Reading one designed interface, trial by trial

The chemical problem here is a patchwork. The target offers strands and loops where greasy side chains sit close to lysines, arginines and acids, with exposed backbone in between. A binder needs nonpolar surface for the first, opposite charge for the second and hydrogen bonds for the third, all from one rigid scaffold. The target is a DUF3139 domain-containing protein from Bacillus sp. M6-12, and the binder is a minibinder of 88 residues. Every structure here is a computed model, and every verdict on binding comes from a score calculated on that model, not from a measurement.

Target sequence: MVTPYAVSYYLNHGNPYHQYMVNKYIPPYIEEQGYTKEDIEMAGYIEPKYLINRDYLHGHYEVVFKDELDITYFYGVEKWNHKVKQFCERDTLRPDGVIDITKGNTKHLEKDCINSMDNRD
Starting binder sequence: SERERFMRIFERFLEYAIRVGMALENGEITVKEAYARLFEALMKHSYEDLGRLYYRFTVLRKKSSGIMEDLYYLAMDVLRMALKKKSQ

Modelled complex:
Amino acid sequence: MVTPYAVSYYLNHGNPYHQYMVNKYIPPYIEEQGYTKEDIEMAGYIEPKYLINRDYLHGHYEVVFKDELDITYFYGVEKWNHKVKQFCERDTLRPDGVIDITKGNTKHLEKDCINSMDNRD
Amino acid sequence: SERERFMRIFERFLEYAIRVGMALENGEITVKEAYARLFEALMKHSYEDLGRLYYRFTVLRKKSSGIMEDLYYLAMDVLRMALKKKSQ
Repeated sequence: MVTPYAVSYYLNHGNPYHQYMVNKYIPPYIEEQGYTKEDIEMAGYIEPKYLINRDYLHGHYEVVFKDELDITYFYGVEKWNHKVKQFCERDTLRPDGVIDITKGNTKHLEKDCINSMDNRD
Repeated sequence: SERERFMRIFERFLEYAIRVGMALENGEITVKEAYARLFEALMKHSYEDLGRLYYRFTVLRKKSSGIMEDLYYLAMDVLRMALKKKSQ
């Protein structure tokens, strides 16, 4: 029996399909780029519910590399071809507790990254 | 003090973001309307204060789950857009 509680729970939690797909494609992609667990300080699945790029699955993957502790990188999976793309947008955490929008090259920025903030509607 | 000034901005925006987010969850407004309301509220603040707000929301998100996590993500996404706009 599907209760109002169960429906509310499902609406407020990530789609299992998106989590499965993101965890299927993104970690292997990161390994293909030459990274190991020893290079990574933190990595994990995130699923923003709203304001999603139409070309990408809702679930994303965030990574912080041990040699760049102040920068968070983001990855997504394209809806139709399931290709992994790094998003060009990165967050820089400054020592004084302020986050900047990162500009320019950083150590792990991929040349063919995609702007995830484009094509939102 | 500067700390008190910012904490008032944070408390007011947090309260507003929760109210807007709940209206969205209840079907009272659309995603576009929620975005517009939050974006309008954020654009009156300095780039530095937006960066501080964003950091505070990343902390809130990490400690949350369920509906609250989704609402914090909404605010974070709008904050990133506001920061991008102000950085131009």

In the starting model, binder helices 3 and 4 do most of the work. On helix 3, Y47 hydrogen-bonds to target D100, E48 pairs with target R94, and Y54 and Y55 lie against the strand around target I99. On helix 4, Y73 covers target I46 and P48, R80 pairs with target D91, and M81 rests on target M117. Helices 1 and 2 reach target K49, Y50 and L51. This design is the first template, and each edit is made on the best design so far.

Trial 1 is Y73L, on binder helix 4. The edit is predicted to be beneficial, and the template now carries L73. The tyrosine lies against target I46 and P48; the leucine keeps I46 and gives up P48. A plausible reason is that a purely nonpolar side chain suits I46 better than one ending in a hydroxyl.

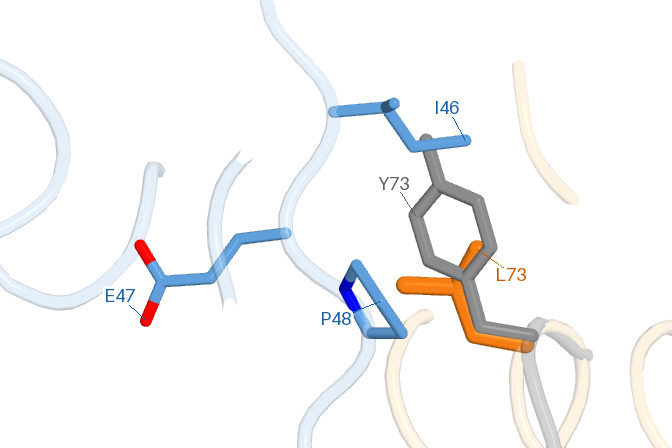
Close-up of Y73L, old side chain gray, new one orange, with target residues I46, E47 and P48 in blue. Throughout, dashed lines are the polar contacts of just the one model drawn; only those that persist from model to model count as bonds in the text.

Trial 2 is I67K + M81E, both on helix 4. The pair is expected to help, and it joins the template. I67 has no steady target contact, while K67 hydrogen-bonds to the backbone of target V7 and lies along V7 and S8. At 81, the methionine touches target M117; the glutamate still does, and adds a salt bridge with target R120. The binder also shifts, losing contacts from L24, E25 and V31 to target Y50 while D70 gains a hydrogen bond to target H13. The new polar and charged contacts may explain the gain, but the trial cannot divide it between the two edits.

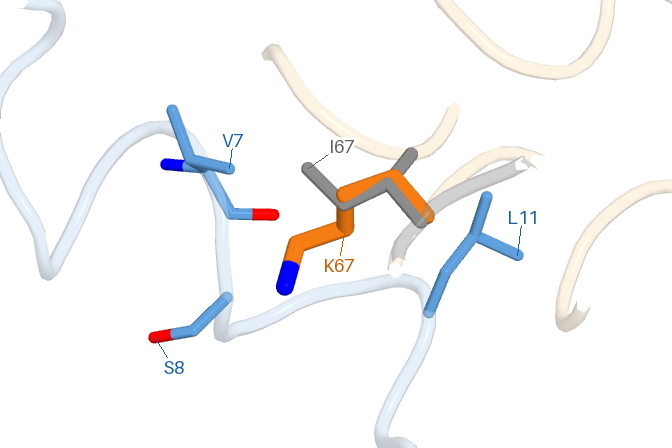
Close-up of I67K, with the old binder laid onto the new pose and target residues V7, S8 and L11 drawn.

Trial 3 is N26S + D70E, on helices 1 and 4. Together they are predicted to be strongly deleterious, so the template stays. N26 has no steady target contact, whereas D70 pairs with target K49 and hydrogen-bonds to target H13. The model finds no placement of the variant it trusts, so there are no new contacts to compare. Glutamate keeps the charge but is longer, which may disturb a close fit; the share due to N26S is unknown.

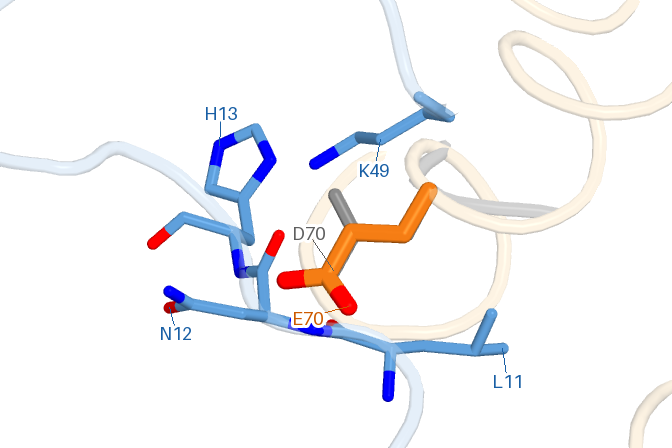
Close-up of D70E, with the variant laid onto the earlier design's pose and target residues L11, N12, H13 and K49 drawn.

Trial 4 is Y35H, on helix 2. This single edit is expected to hurt badly, and it is dropped. In the template, Y35 rests on target Y50; with histidine, the model no longer commits to a way of docking. Histidine is aromatic too, but smaller and more polar, so it probably covers Y50 less well.

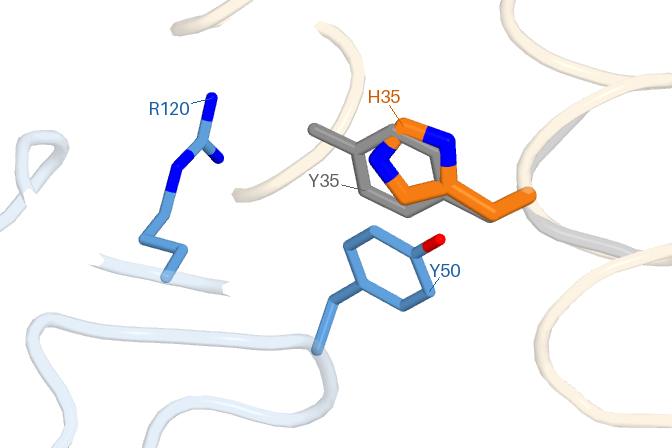
Close-up of Y35H, with the variant laid onto the earlier design's pose and target residues Y50 and R120 drawn.

Trial 5 is Y35L + D77I, on helices 2 and 4. The prediction is strongly deleterious, and the template is unchanged. Y35 again covers target Y50, and the D77 side chain hydrogen-bonds to the backbone of target K49 and Y50. The variant's docking is too uncertain to read. Isoleucine's side chain cannot form hydrogen bonds, which may account for part of the loss, though the two edits are not separated.

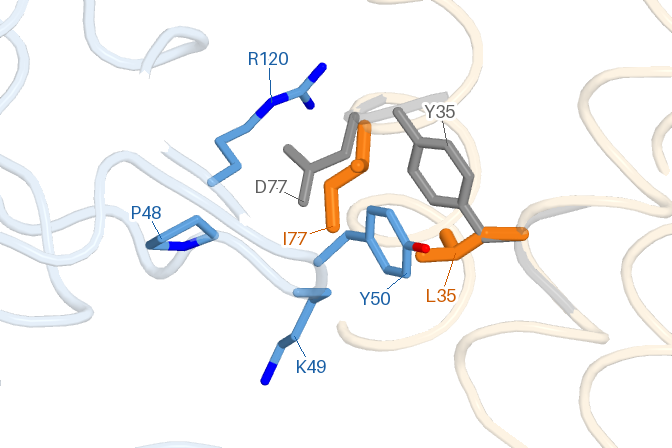
Close-up of Y35L and D77I, with the variant laid onto the earlier design's pose and target residues P48, K49, Y50 and R120 drawn.

Trial 6 is Y54L + L74I, on helices 3 and 4. The combination is predicted to be deleterious and is not kept. Y54 hydrogen-bonds to target D91 and lies against D91 and I99; L54 keeps only I99. Position 74 stays on target K49 either way. The S87 backbone also loses its hydrogen bond to target K103. Losing the tyrosine hydroxyl's partner at D91 is the likeliest cause the contacts offer.

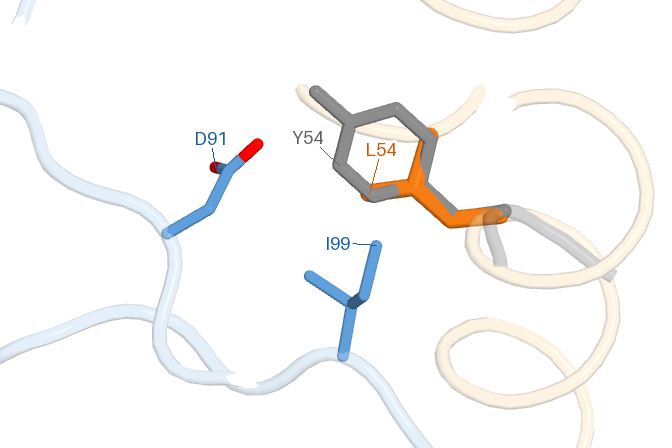
Close-up of Y54L, with target residues D91 and I99 drawn.

Trial 7 is M7E + L79F, on helices 1 and 4. The pair is expected to help, and the template takes both. Neither position has a steady target contact before or after. Around them, D77 gains contact with target P48, while E25, D70 and the S87 backbone lose contacts with target Y10, H13 and K103. None of this explains the gain, and neither edit can claim it alone.

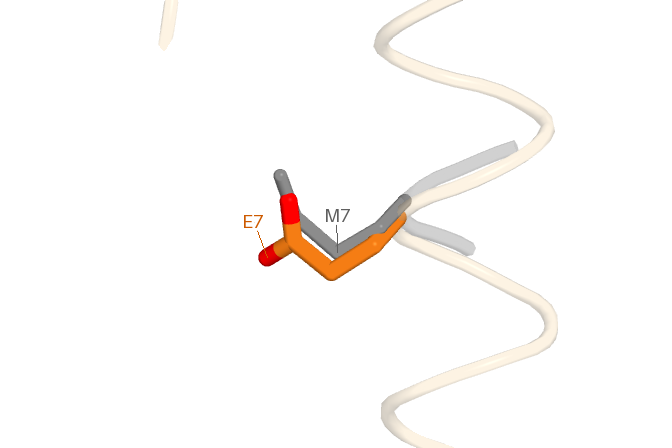
Close-up of M7E, with no target residue close enough to be drawn.

Trial 8 is K67H, on helix 4. It is predicted to be strongly deleterious, and K67 stays. In the current template, K67 only grazes target H13, and the variant has no docking the model trusts. Histidine is shorter and less reliably charged than lysine, but so slight a contact does not explain so large a drop.

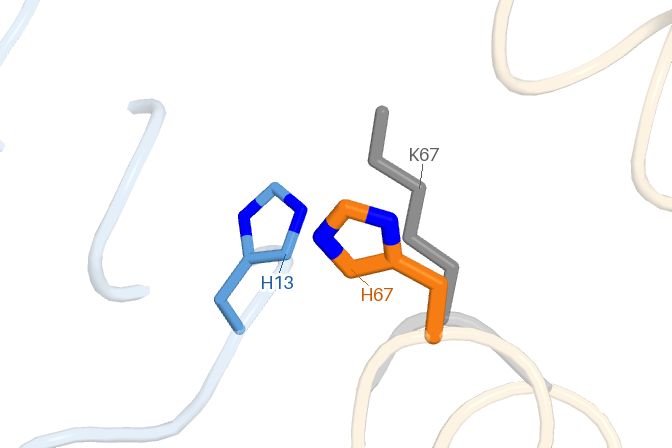
Close-up of K67H, with the variant laid onto the earlier design's pose and target residue H13 drawn.

Trial 9 is L83F + K84T, neighbors on helix 4. Together they are expected to hurt badly, and the template holds. L83 sits on target I101 and K84 on target M117; the variant's own contacts cannot be read with confidence. Phenylalanine is bulkier and threonine shorter than what they replace, so either could spoil the fit.

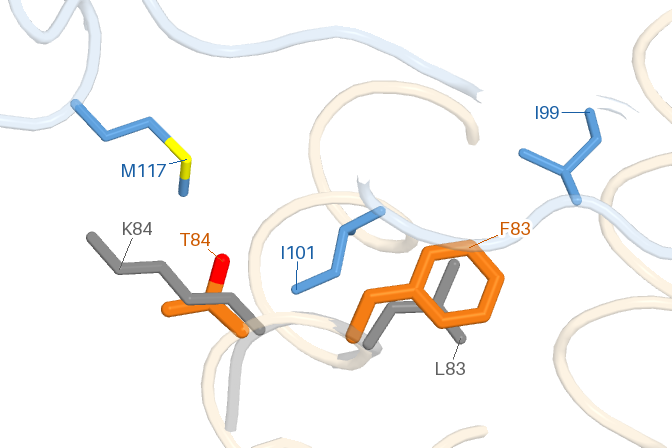
Close-up of L83F and K84T, with the variant laid onto the earlier design's pose and target residues I99, I101 and M117 drawn.

Trial 10 is L73Y + E81M, which puts the starting residues back at two helix 4 positions. The prediction is strongly deleterious, and neither is kept. Y73 still touches target I46 but trades K49 for E47; M81 keeps target M117 and loses the salt bridge with R120. R61 and L74 also lose their contacts with target I46 and K49. The missing charge pair is a likely contributor, though the edits come as a pair.

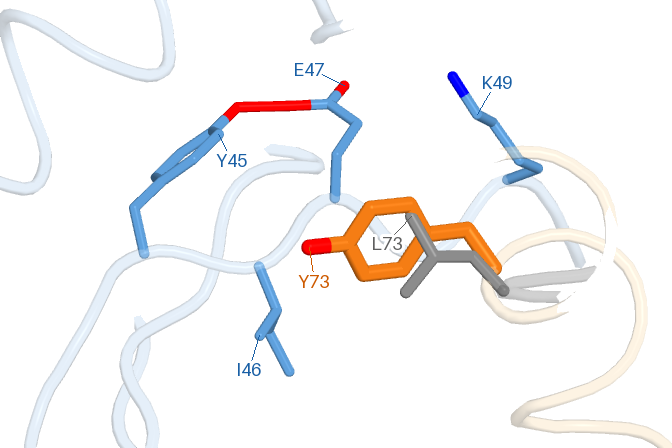
Close-up of L73Y, with target residues Y45, I46, E47 and K49 drawn.

Trial 11 is E48D + L73E, on helices 3 and 4. It is expected to hurt badly, and the template stands. E48 pairs with target R94 and lies on V98, despite the like charge of target D96 nearby; L73 covers target I46 and K49. The variant's docking is unclear. A charged side chain is a poor match for I46, which may matter here, but E48D could also contribute.

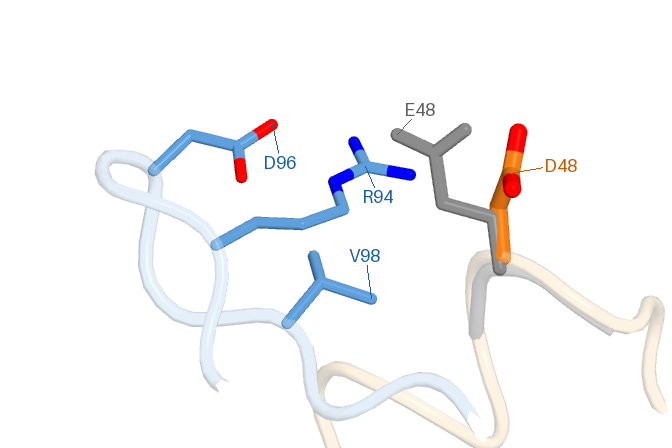
Close-up of E48D, with the variant laid onto the earlier design's pose and target residues R94, D96 and V98 drawn.

Trial 12 is Y35E + L73Y, on helices 2 and 4. This pair is predicted to be strongly deleterious and goes no further. Y35 covers target Y50, and L73 covers target I46 and K49; again no trustworthy placement emerges. Glutamate has no aromatic ring to set against Y50, a probable part of the loss.

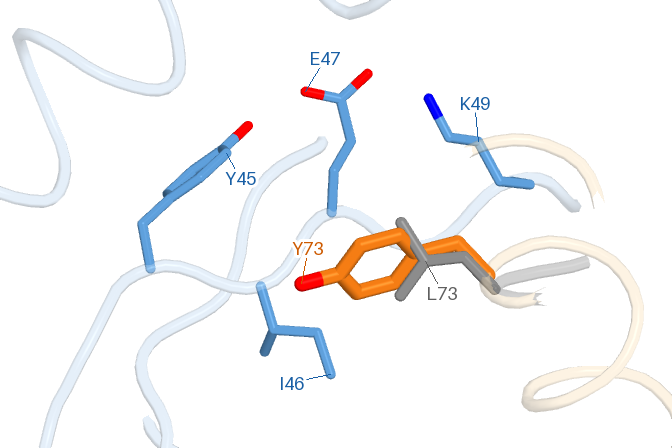
Close-up of L73Y, with the variant laid onto the earlier design's pose and target residues Y45, I46, E47 and K49 drawn.

Trial 13 is L83I, alone on helix 4. It is expected to hurt, and leucine stays. Both side chains rest on target I101, but with isoleucine, Y47 loses its hydrogen bond to the I101 backbone and E48 leaves target V98. D70 regains target H13. Isoleucine is as greasy as leucine, so shape rather than polarity is the likelier issue.

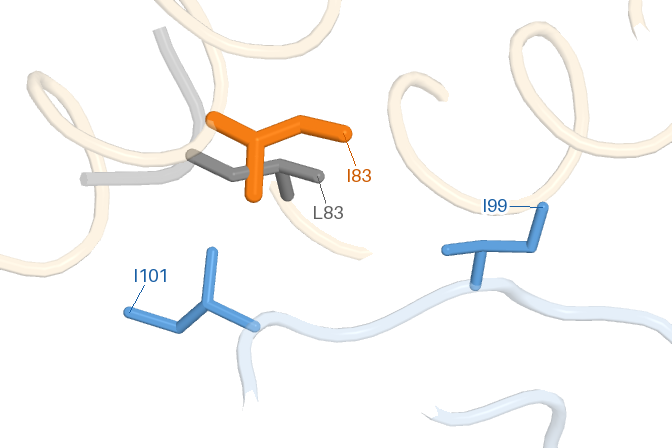
Close-up of L83I, with target residues I99 and I101 drawn.

Trial 14 is E81L, also alone on helix 4. The prediction is deleterious, and the glutamate remains. L81 keeps target M117 but cannot hold the salt bridge with target R120, and that lost charge pair is the simplest explanation.

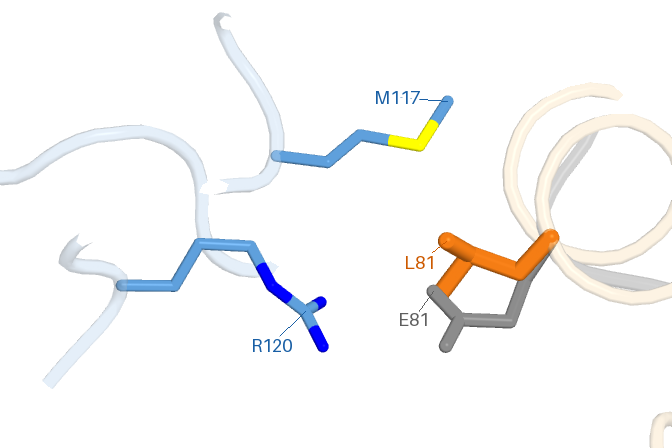
Close-up of E81L, with target residues M117 and R120 drawn.

Trial 15 is D70E, this time without a partner. It is predicted to be deleterious, and aspartate stays. E70 keeps the salt bridge with target K49 and even adds contact with N12, while E48 loses target V98. The contacts at 70 do not explain the result; the longer side chain may simply fit less well.

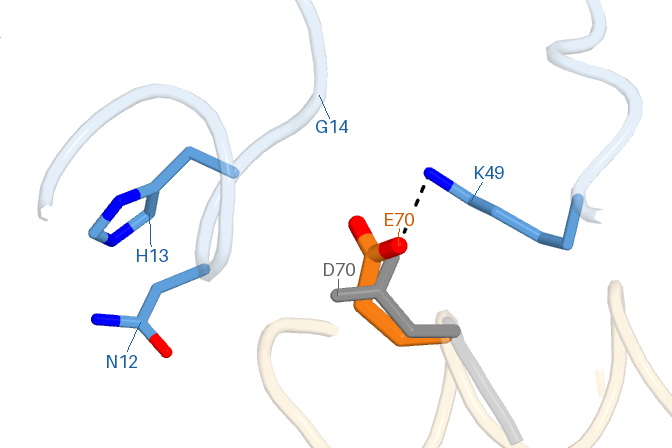
Close-up of D70E, with target residues N12, H13, G14 and K49 drawn.

Trial 16 is R61K + L73G, on helices 3 and 4. The pair is expected to hurt badly, and the template is unchanged. R61 lies on target I46 and pairs with target E62; L73 covers I46 and K49. The variant yields no reliable contacts. Glycine has no side chain to cover I46, a likely part of the damage, while R61K keeps the positive charge.

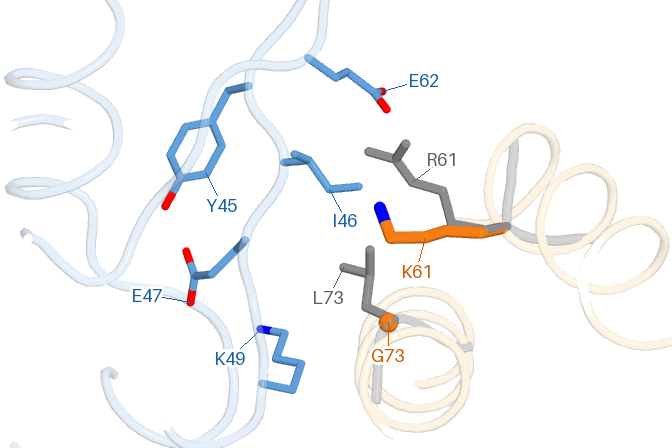
Close-up of R61K and L73G, with the variant laid onto the earlier design's pose and target residues Y45, I46, E47, K49 and E62 drawn.

The best design is therefore the template from trial 7, carrying Y73L, I67K, M81E, M7E and L79F. It is predicted to be far better than the start, though whether it binds is unknown.

Final binder sequence: SERERFERIFERFLEYAIRVGMALENGEITVKEAYARLFEALMKHSYEDLGRLYYRFTVLRKKSSGKMEDLYLLAMDVFREALKKKSQ

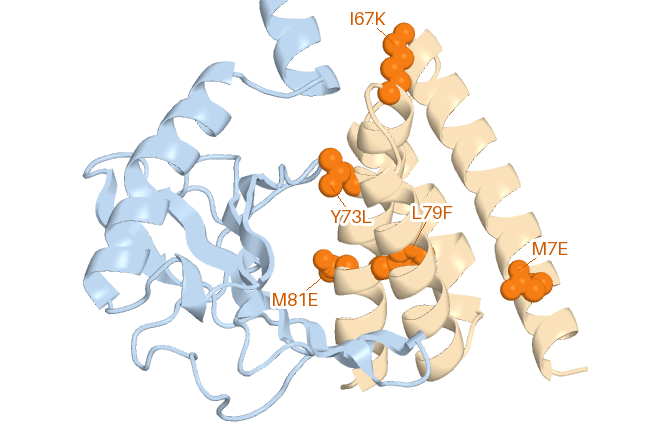
The whole final complex, target pale blue and binder pale orange, with the side chains that differ from the start as orange spheres.

What does this target want from a binder? The predictions favor leucine at 73, over target I46 and K49: tyrosine was the weaker choice in the direct swap, and tyrosine, glutamate and glycine all fared badly in company. They favor tyrosine at 35, facing target Y50, where histidine alone was enough to hurt badly. At 81 they favor glutamate, which touches target M117 and pairs with R120; leucine alone does worse. At 83 they favor leucine on target I101, over isoleucine.

Charge has to come at the right length. Aspartate at 70 is preferred to glutamate opposite target K49, although both form the salt bridge. Lysine at 67 is preferred to histidine, for reasons the contacts leave open.

Other positions carry less certain lessons, because their edits were tried only in pairs. Keeping Y54 for target D91, D77 for the backbone of target K49 and Y50, E48 for R94 and R61 for E62 is the cautious choice. The gain from M7E + L79F is a reminder that changes away from the interface can also move a prediction. What to avoid, on this evidence, is giving up the charge partner of R120, shrinking the aromatic cover on Y50, or leaving I46 without a nonpolar side chain against it.